Designing a minibinder against Shigella flexneri YfiH

The target is the purine nucleoside phosphorylase YfiH from Shigella flexneri.

Target sequence: MSKLIVPQWPLPKGVAACSSTRIGGVSLPPYDSLNLGAHCGDNPDHVEENRKRLFAAGNLPSKPVWLEQVHGKDVLKLTGEPYASKRADASYSNTPGTVCAVMTADCLPVLFCNRAGTEVAAVHAGWRGLCAGVLEETVSCFADKPENILAWLGPAIGPRAFEVGAEVREAFMAVDAKASAAFIQHGDKYLADIYQLARQRLANVGVEQIFGGDRCTYTENETFFSYRRDKTTGRMASFIWLI

Starting binder sequence: QRFPNYDELSDEQFFLLLMLERFAEQNPDDPAAGRRQFERLFAEKGPGLTPEERDVFERLMDERFR

Predicted complex (target, then binder):
């Protein structure tokens, strides 16, 4: 039925995580079939059913705290409802049973946990938030040292498909000149490796245990929704929680 | 502040906001130096903005490099 990705990383006891695909839902084209996004024009009854299927398949302990993602760098600390605002591109929790979640269709989802299995986070890292420091902001929320933090880079648009203008390259290079290595000239534009950019930013703040980053949502069209490919399309989500 | 929602911005506007903050951070004890760096960039990139957008950046410059 629903197809899940279980991150391949040395996950500590007491932490669970999964990432969704487009497979195993009830949505019709152009959202076929496991669309989790309520704001992309799909039938809301189908989104509700898809969410139920996914939450069951992933054994989620509670309803995820959905964010109003704005491509920024703000992190919502999940201390319990109600929240004054859910406008954020990351969430952090040290409370068992609270599910951190982010939605994507090409932008980079990043899941974090610490070795002790006491802290988790989920990040939506489009190029703007990544460039502005959303990963760094999220790492700073951890009480544990960065050397004890694990990061998993979930399915995003890959380096052979992510075409961007020179302004994007200039923005990243202005923060760190080493970012030039993540761009290959492609005509009058560039192909960007968002995974390499994320690895550089994580390394800069001391997170060395980085996993994943080997998929492409654009080219793997039977497995993933891609906004860059289809424009009107569904959303996947990535989830992490303390058991 | 005026631009908390990054997804409402063009790529050029986002780049300009990022650089405004970056130049200020690089010059914490010399805001005039940061302003000169941004003004050079703004002269190059700003012609693509509407008059209203240019006014926003001029106010942000005045505020951030005070």
């Amino acid at each position: 039925m629903s197809k899940l990705i279980v991150p391949q990383w040395p996950l500590p006891k007491g932490v669970a995580a999964c990432s969704s695909t487009r497979i195993g839902g009830v949505s019709l084209p152009p959202y076929d079939s496991l669309n989790l996004g309520a704001h992309c024009g799909d039938n809301p009854d189908h989104v509700e059913e898809n969410r139920k299927r996914l939450f069951a398949a992933g054994n989620l302990p509670s309803k995820p705290v959905w964010l109003e993602q704005v491509h920024g760098k703000d992190v919502l600390k999940l201390t319990g409802e109600p929240y004054a605002s859910k406008r954020a591109d990351a969430s952090y929790s040290n409370t068992p049973g609270t599910v951190c979640a982010v939605m994507t269709a090409d932008c980079l989802p990043v899941l974090f946990c610490n070795r002790a299995g006491t802290e988790v986070a989920a990040v939506h890292a489009g190029w703007r938030g990544l460039c502005a420091g959303v990963l760094e902001e999220t790492v700073s929320c951890f009480a544990d040292k960065p050397e004890n933090i694990l990061a998993w880079l979930g399915p995003a648009i890959g380096p052979r498909a992510f075409e961007v203008g020179a302004e994007v390259r200039e923005a990243f290079m202005a923060v760190d000149a080493k970012a030039s290595a993540a761009f290959i000239q492609h005509g009058d534009k560039y192909l960007a490796d968002i995974y390499q950019l994320a690895r550089q930013r994580l390394a800069n703040v001391g997170v060395e245990q980085i996993f994943g980053g080997d998929r492409c949502t654009y080219t793997e069209n039977e497995t993933f929704f891609s906004y860059r490919r289809d424009k009107t399309t569904g959303r996947m989500a990535s989830f992490i929680w303390l058991i | 502040q005026r631009f908390p929602n990054y997804d409402e911005l063009s790529d050029e506007q986002f780049f300009l906001l990022l650089m405004l903050e970056r130049f200020a951070e690089q010059n914490p004890d010399d805001p005039a130096a940061g302003r000169r760096q941004f003004e050079r960039l703004f002269a190059e990139k700003g012609p693509g903005l509407t008059p209203e957008e240019r006014d926003v950046f001029e106010r942000l410059m005045d505020e951030r490099f005070r």

All structures and binding outcomes here are computed predictions, untested by experiment.

1. The first round applies N5T and R22P to the starting binder, and the variant comes out behind in the prediction. Neither sequence is placed reliably on the target, so contacts cannot explain the difference. Position 5 lies in a loop and position 22 in helix 1, which proline could disrupt. The starting design remains the baseline.

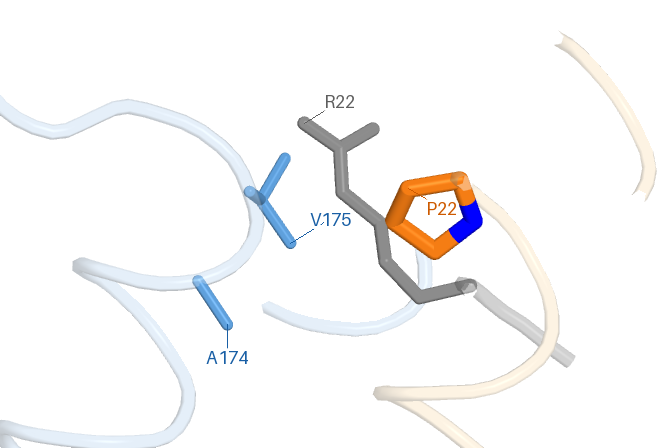
R22P near target A174 and V175, with the old side chain in gray, the new one in orange and target residues in blue. The close-ups each come from a single predicted structure, whose polar contacts are dashed; the text counts only contacts that most of the models share.

2. With P4D, L18F and E44R, the modelled interface improves greatly. The binder now has a defined position, with F18 on helix 1 resting against target C131, A171 and V175. Binder R44, on helix 2, grazes target E170, while loop residue D4 has no consistent partner. A large ring plausibly suits that nonpolar patch, but the gain belongs to the three mutations together. All enter the baseline.

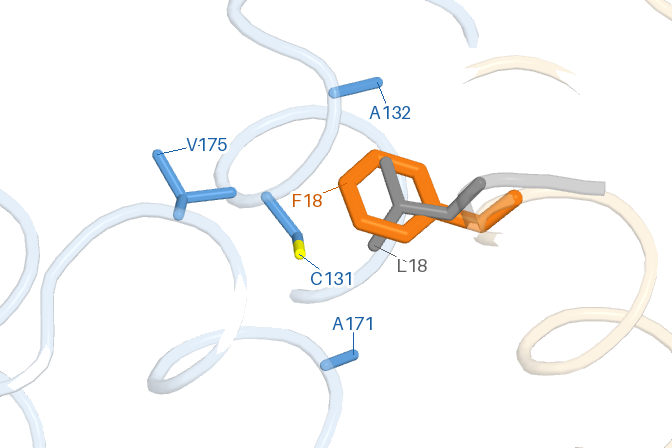
L18F beside target C131, A132, A171 and V175.

3. S10W, E12K and F14N are predicted to destabilize the complex severely. In the baseline, binder S10 brushes target R128, E12 sits near the like-charged target E167, and F14 lies against target W127 and R128. The variant has no reliable placement. Lysine should relieve the repulsion, so the lost ring or the bulky tryptophan in the loop is a likelier cause. None is kept.

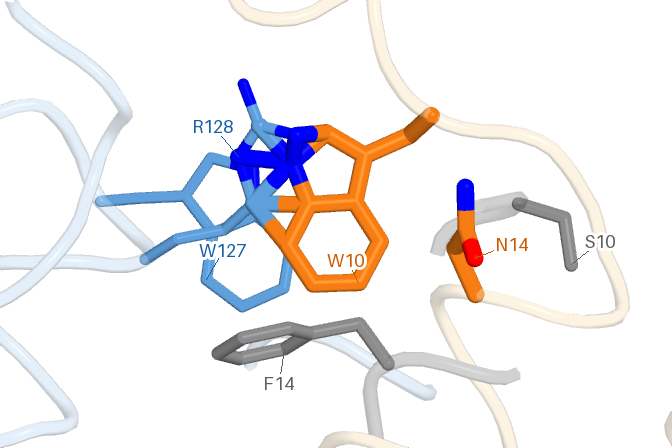
S10W and F14N with target W127 and R128.

4. F14R is tried alone, and predicted affinity decreases sharply. The model can no longer settle on a binding mode. The phenyl ring probably supplies a flat, nonpolar face for target W127 and R128, whereas arginine brings a positive charge beside another. The baseline retains F14.

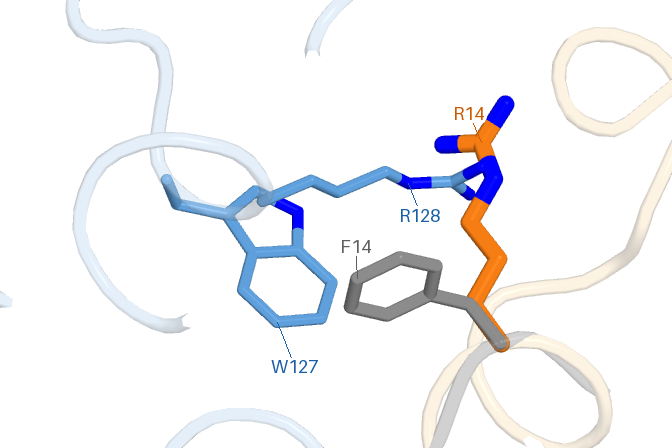
F14R laid onto the earlier design's pose, next to target W127 and R128.

5. This round combines D11L, E12H and F14W in helix 1, and the modelled interface deteriorates. The binder shifts: W14 reaches additionally to target C131 and A171, H12 hydrogen-bonds to target E167, and binder K45 forms a salt bridge with that same glutamate. L11 touches target W127, E167 and V168, but loses the salt bridge that D11 makes with target R128. That loss may outweigh the added contacts, though its effect is not isolated. The baseline stands.

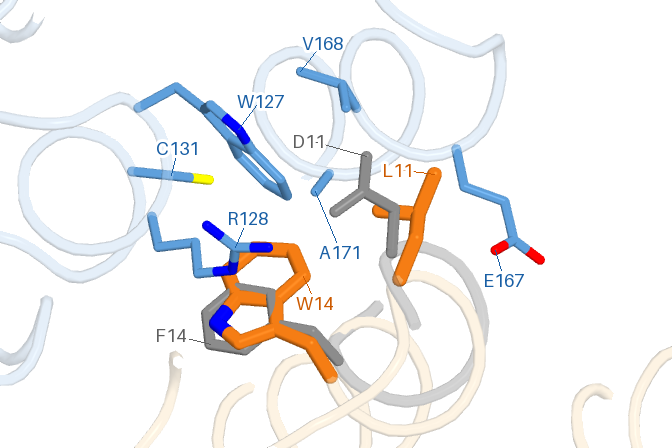
D11L and F14W among target W127, R128, C131, E167, V168 and A171.

6. E12D with R22I comes out far behind in the prediction. Binder D12 leaves a negative charge near target E167, as before. At position 22, arginine hydrogen-bonds to the backbone of target A174 and lies along A174 and V175; isoleucine, in a shifted pose, keeps only nonpolar contact with A174. Losing arginine's reach and hydrogen bond is a plausible cause. Both mutations are dropped.

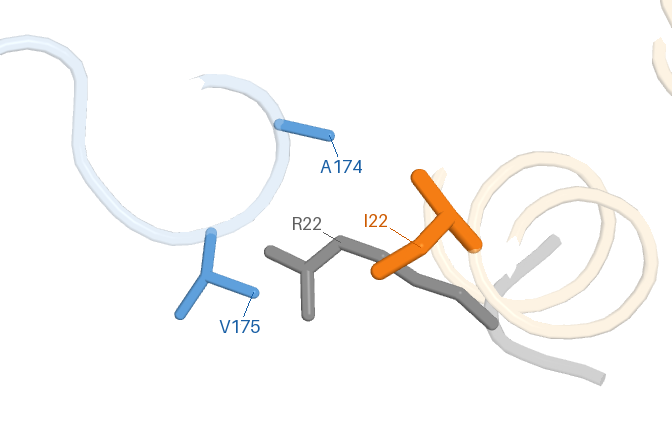
R22I beside target A174 and V175.

7. After D11E and F15E, predicted affinity decreases steeply. Baseline F15 lies across target E167, E170 and A171, and D11 is already close to target E167. The variant finds no dependable pose. A new carboxylate between two target glutamates probably trades packing for repulsion, and the longer side chain at 11 may also disturb its salt bridge. Neither is retained.

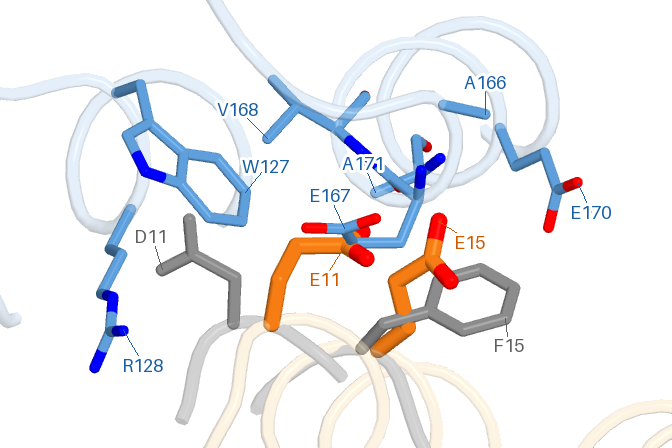
D11E and F15E laid onto the earlier design's pose, with target W127, R128, E167, E170 and A171.

8. D4P and F15L leave predicted affinity essentially unchanged. Binder L15 meets the same target residues as F15, suggesting that a nonpolar side chain can serve here without being aromatic. As the pose shifts, the binder's P4 backbone and N5 hydrogen-bond to target R87, and its Y6 meets target R128 and A132, while its D11 moves off target E167. The rearrangement brings no net advantage, and the baseline stays.

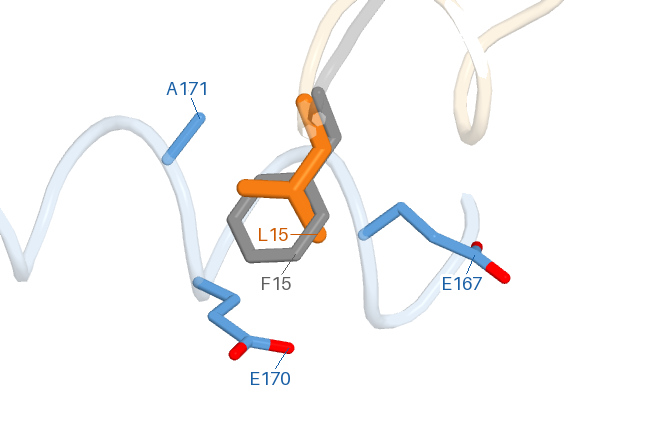
F15L against target E167, E170 and A171.

9. The single mutation F18K is predicted to destabilize the complex strongly. Binder F18 covers target C131, A171 and V175, and with lysine the placement becomes uncertain. These residues offer no compensating charge, so burying an ammonium group among them is probably costly. F18 stays.

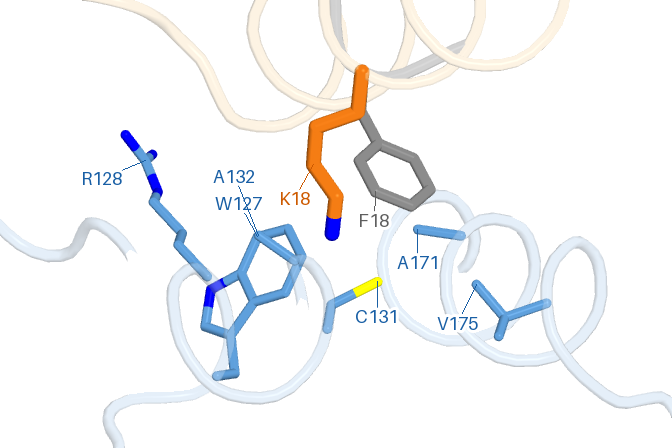
F18K laid onto the earlier design's pose, near target C131, A132, A171 and V175.

10. With E12S and F14V, the modelled interface deteriorates drastically. Serine removes the charge near target E167, yet no clear binding mode survives. Valine is nonpolar but short, and favors helices less. Of the residues tried at binder position 14, only phenylalanine and tryptophan appear in well-defined complexes, which suggests that target W127 and R128 need a broad aromatic face. The pair is discarded.

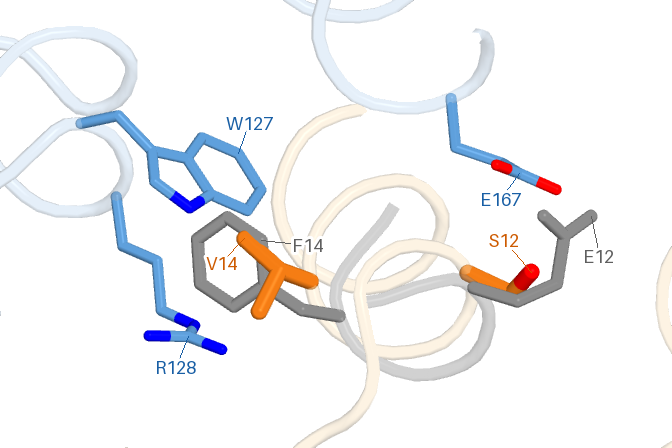
F14V and E12S with target W127, R128 and E167.

11. K45Y changes helix 2, and predicted affinity increases. The binder's lysine only skims target E170, whereas tyrosine, with a shift in pose, hydrogen-bonds to it and leans on target E167. The ring probably covers the nonpolar stem of one glutamate while the hydroxyl engages the other, so an acidic surface need not be met by positive charge. K45Y joins the baseline.

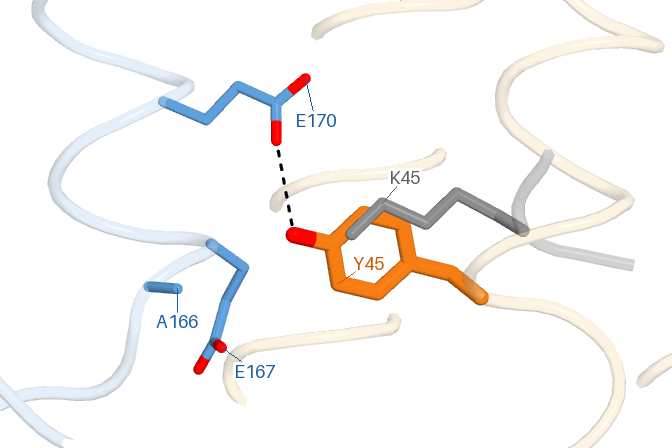
K45Y beside target A166, E167 and E170.

12. Y6L and E12V together come out ahead in the prediction. Binder Y6 touches target G72 and makes a backbone hydrogen bond to target R128, while L6 has only glancing contact with target V70. Binder V12 keeps the contact that E12 makes with target E167, without the like charge. Relief of repulsion is a reasonable explanation, although the two effects are not separated. Both are carried forward.

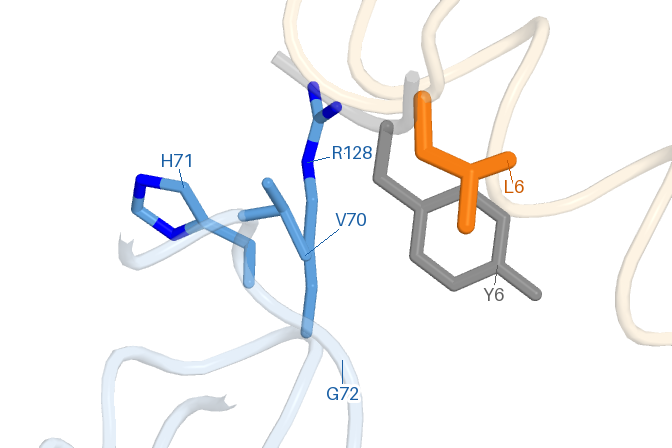
Y6L near target V70, H71, G72 and R128.

13. F15N and F18I follow, and predicted affinity decreases greatly. The baseline's rings cover adjoining target surfaces, E167, E170 and A171 for F15, and C131, A171 and V175 for F18. Without them the binder cannot be placed with confidence. Asparagine is small and polar, and isoleucine may fill its patch poorly; either could be responsible. Both phenylalanines remain.

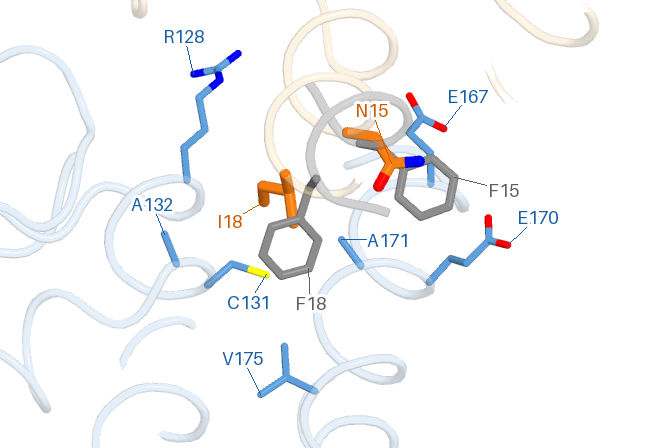
F18I and F15N with target C131, E167, E170, A171 and V175.

14. G48R, in helix 2, finishes about level with the baseline in the prediction. Glycine has no lasting target contact, and arginine adds a salt bridge to target E167. The costs of shedding water and ordering a long side chain may cancel the attraction. The baseline is unchanged.

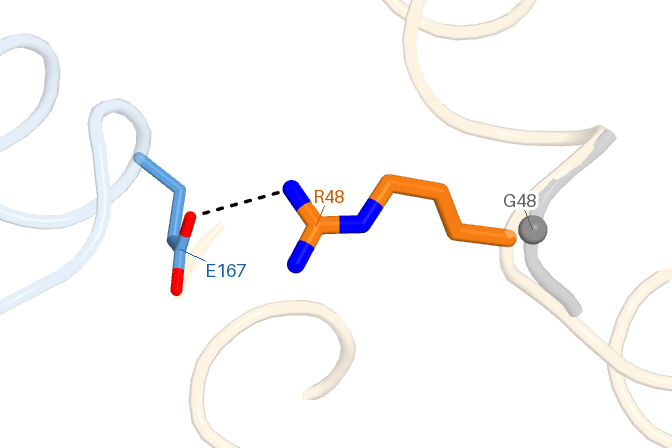
G48R and target E167.

15. Pairing D7G with G48R is predicted to stabilize the complex. Binder R48 again pairs with target E167. G7 lightly touches target V70 and H71, where D7 brushes only H71, but the surrounding loop changes more. Binder D4 gains a backbone hydrogen bond to target R87, N5 settles against target V70, and L6 bonds to V70 backbone to backbone. Binder S10 loses its backbone hydrogen bond to target R128. Since G48R alone is neutral, D7G appears to make the difference, perhaps by letting the loop bend, though it may need R48 alongside. Both enter the baseline.

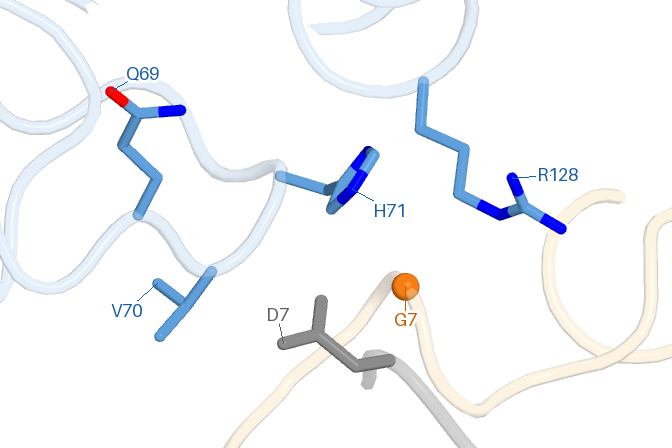
D7G near target Q69, V70, H71 and R128.

16. With R22H and Y45R, the modelled interface deteriorates. Binder H22 keeps the hydrogen bond and contact with target A174 but no longer reaches V175. Binder R45 still lies against target E167 and replaces tyrosine's hydrogen bond with salt bridges to E167 and E170. Binder D11 also loses contact with target V168. The added charge pairs apparently fail to repay the lost packing, though neither mutation is tested alone. Both are rejected.

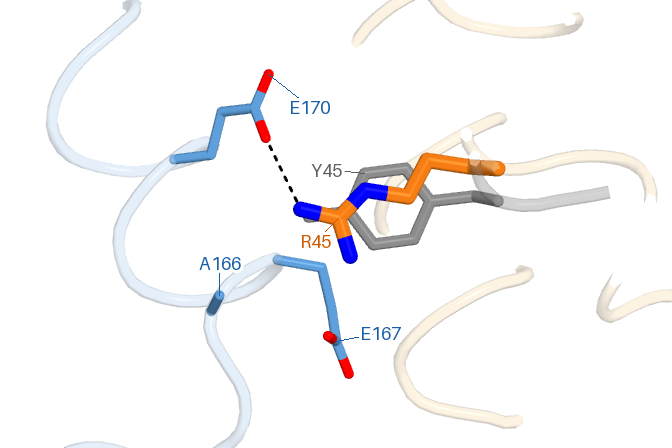
Y45R beside target A166, E167 and E170.

The best design is the baseline from round 15, far ahead of the start in the prediction and with a confidently modelled interface. It carries P4D, Y6L, D7G, E12V, L18F, E44R, K45Y and G48R.

Final binder sequence: QRFDNLGELSDVQFFLLFMLERFAEQNPDDPAAGRRQFERLFARYGPRLTPEERDVFERLMDERFR

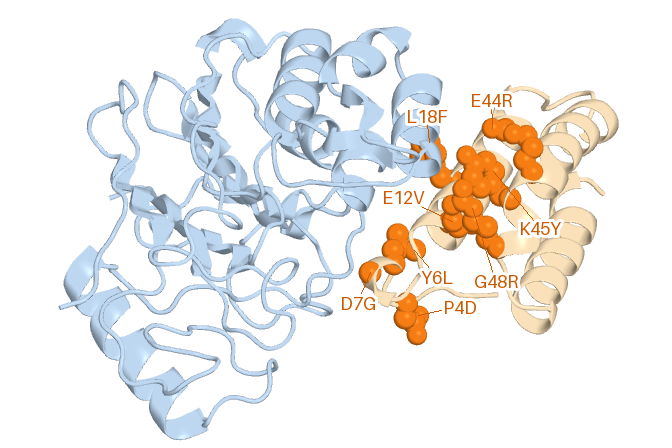
The whole final complex, with the target in pale blue, the binder in pale orange and side chains that differ from the start as orange spheres.

The predictions favor an interface built around the nonpolar face of binder helix 1. Phenylalanine suits position 14, against target W127 and R128, and position 18, over target C131, A132, A171 and V175. Position 15 appears to need a sizeable nonpolar side chain, either phenylalanine or leucine. With less certainty, because the mutations come in groups, they favor aspartate at 11 to pair with target R128, an uncharged residue such as valine at 12, and arginine at 22 to reach target A174 and V175.

Around that core, the predictions favor tyrosine at binder position 45, against target E167 and E170, and glycine at 7, in a loop whose backbone bonds to target V70, R87 and R128. Binder arginines at 44 and 48 complement the target glutamates, but an extra salt bridge does not by itself ensure higher predicted affinity. The changes to avoid most are charged or small polar residues at 14, 15 and 18, and smaller branched side chains in place of the rings at 14 and 18.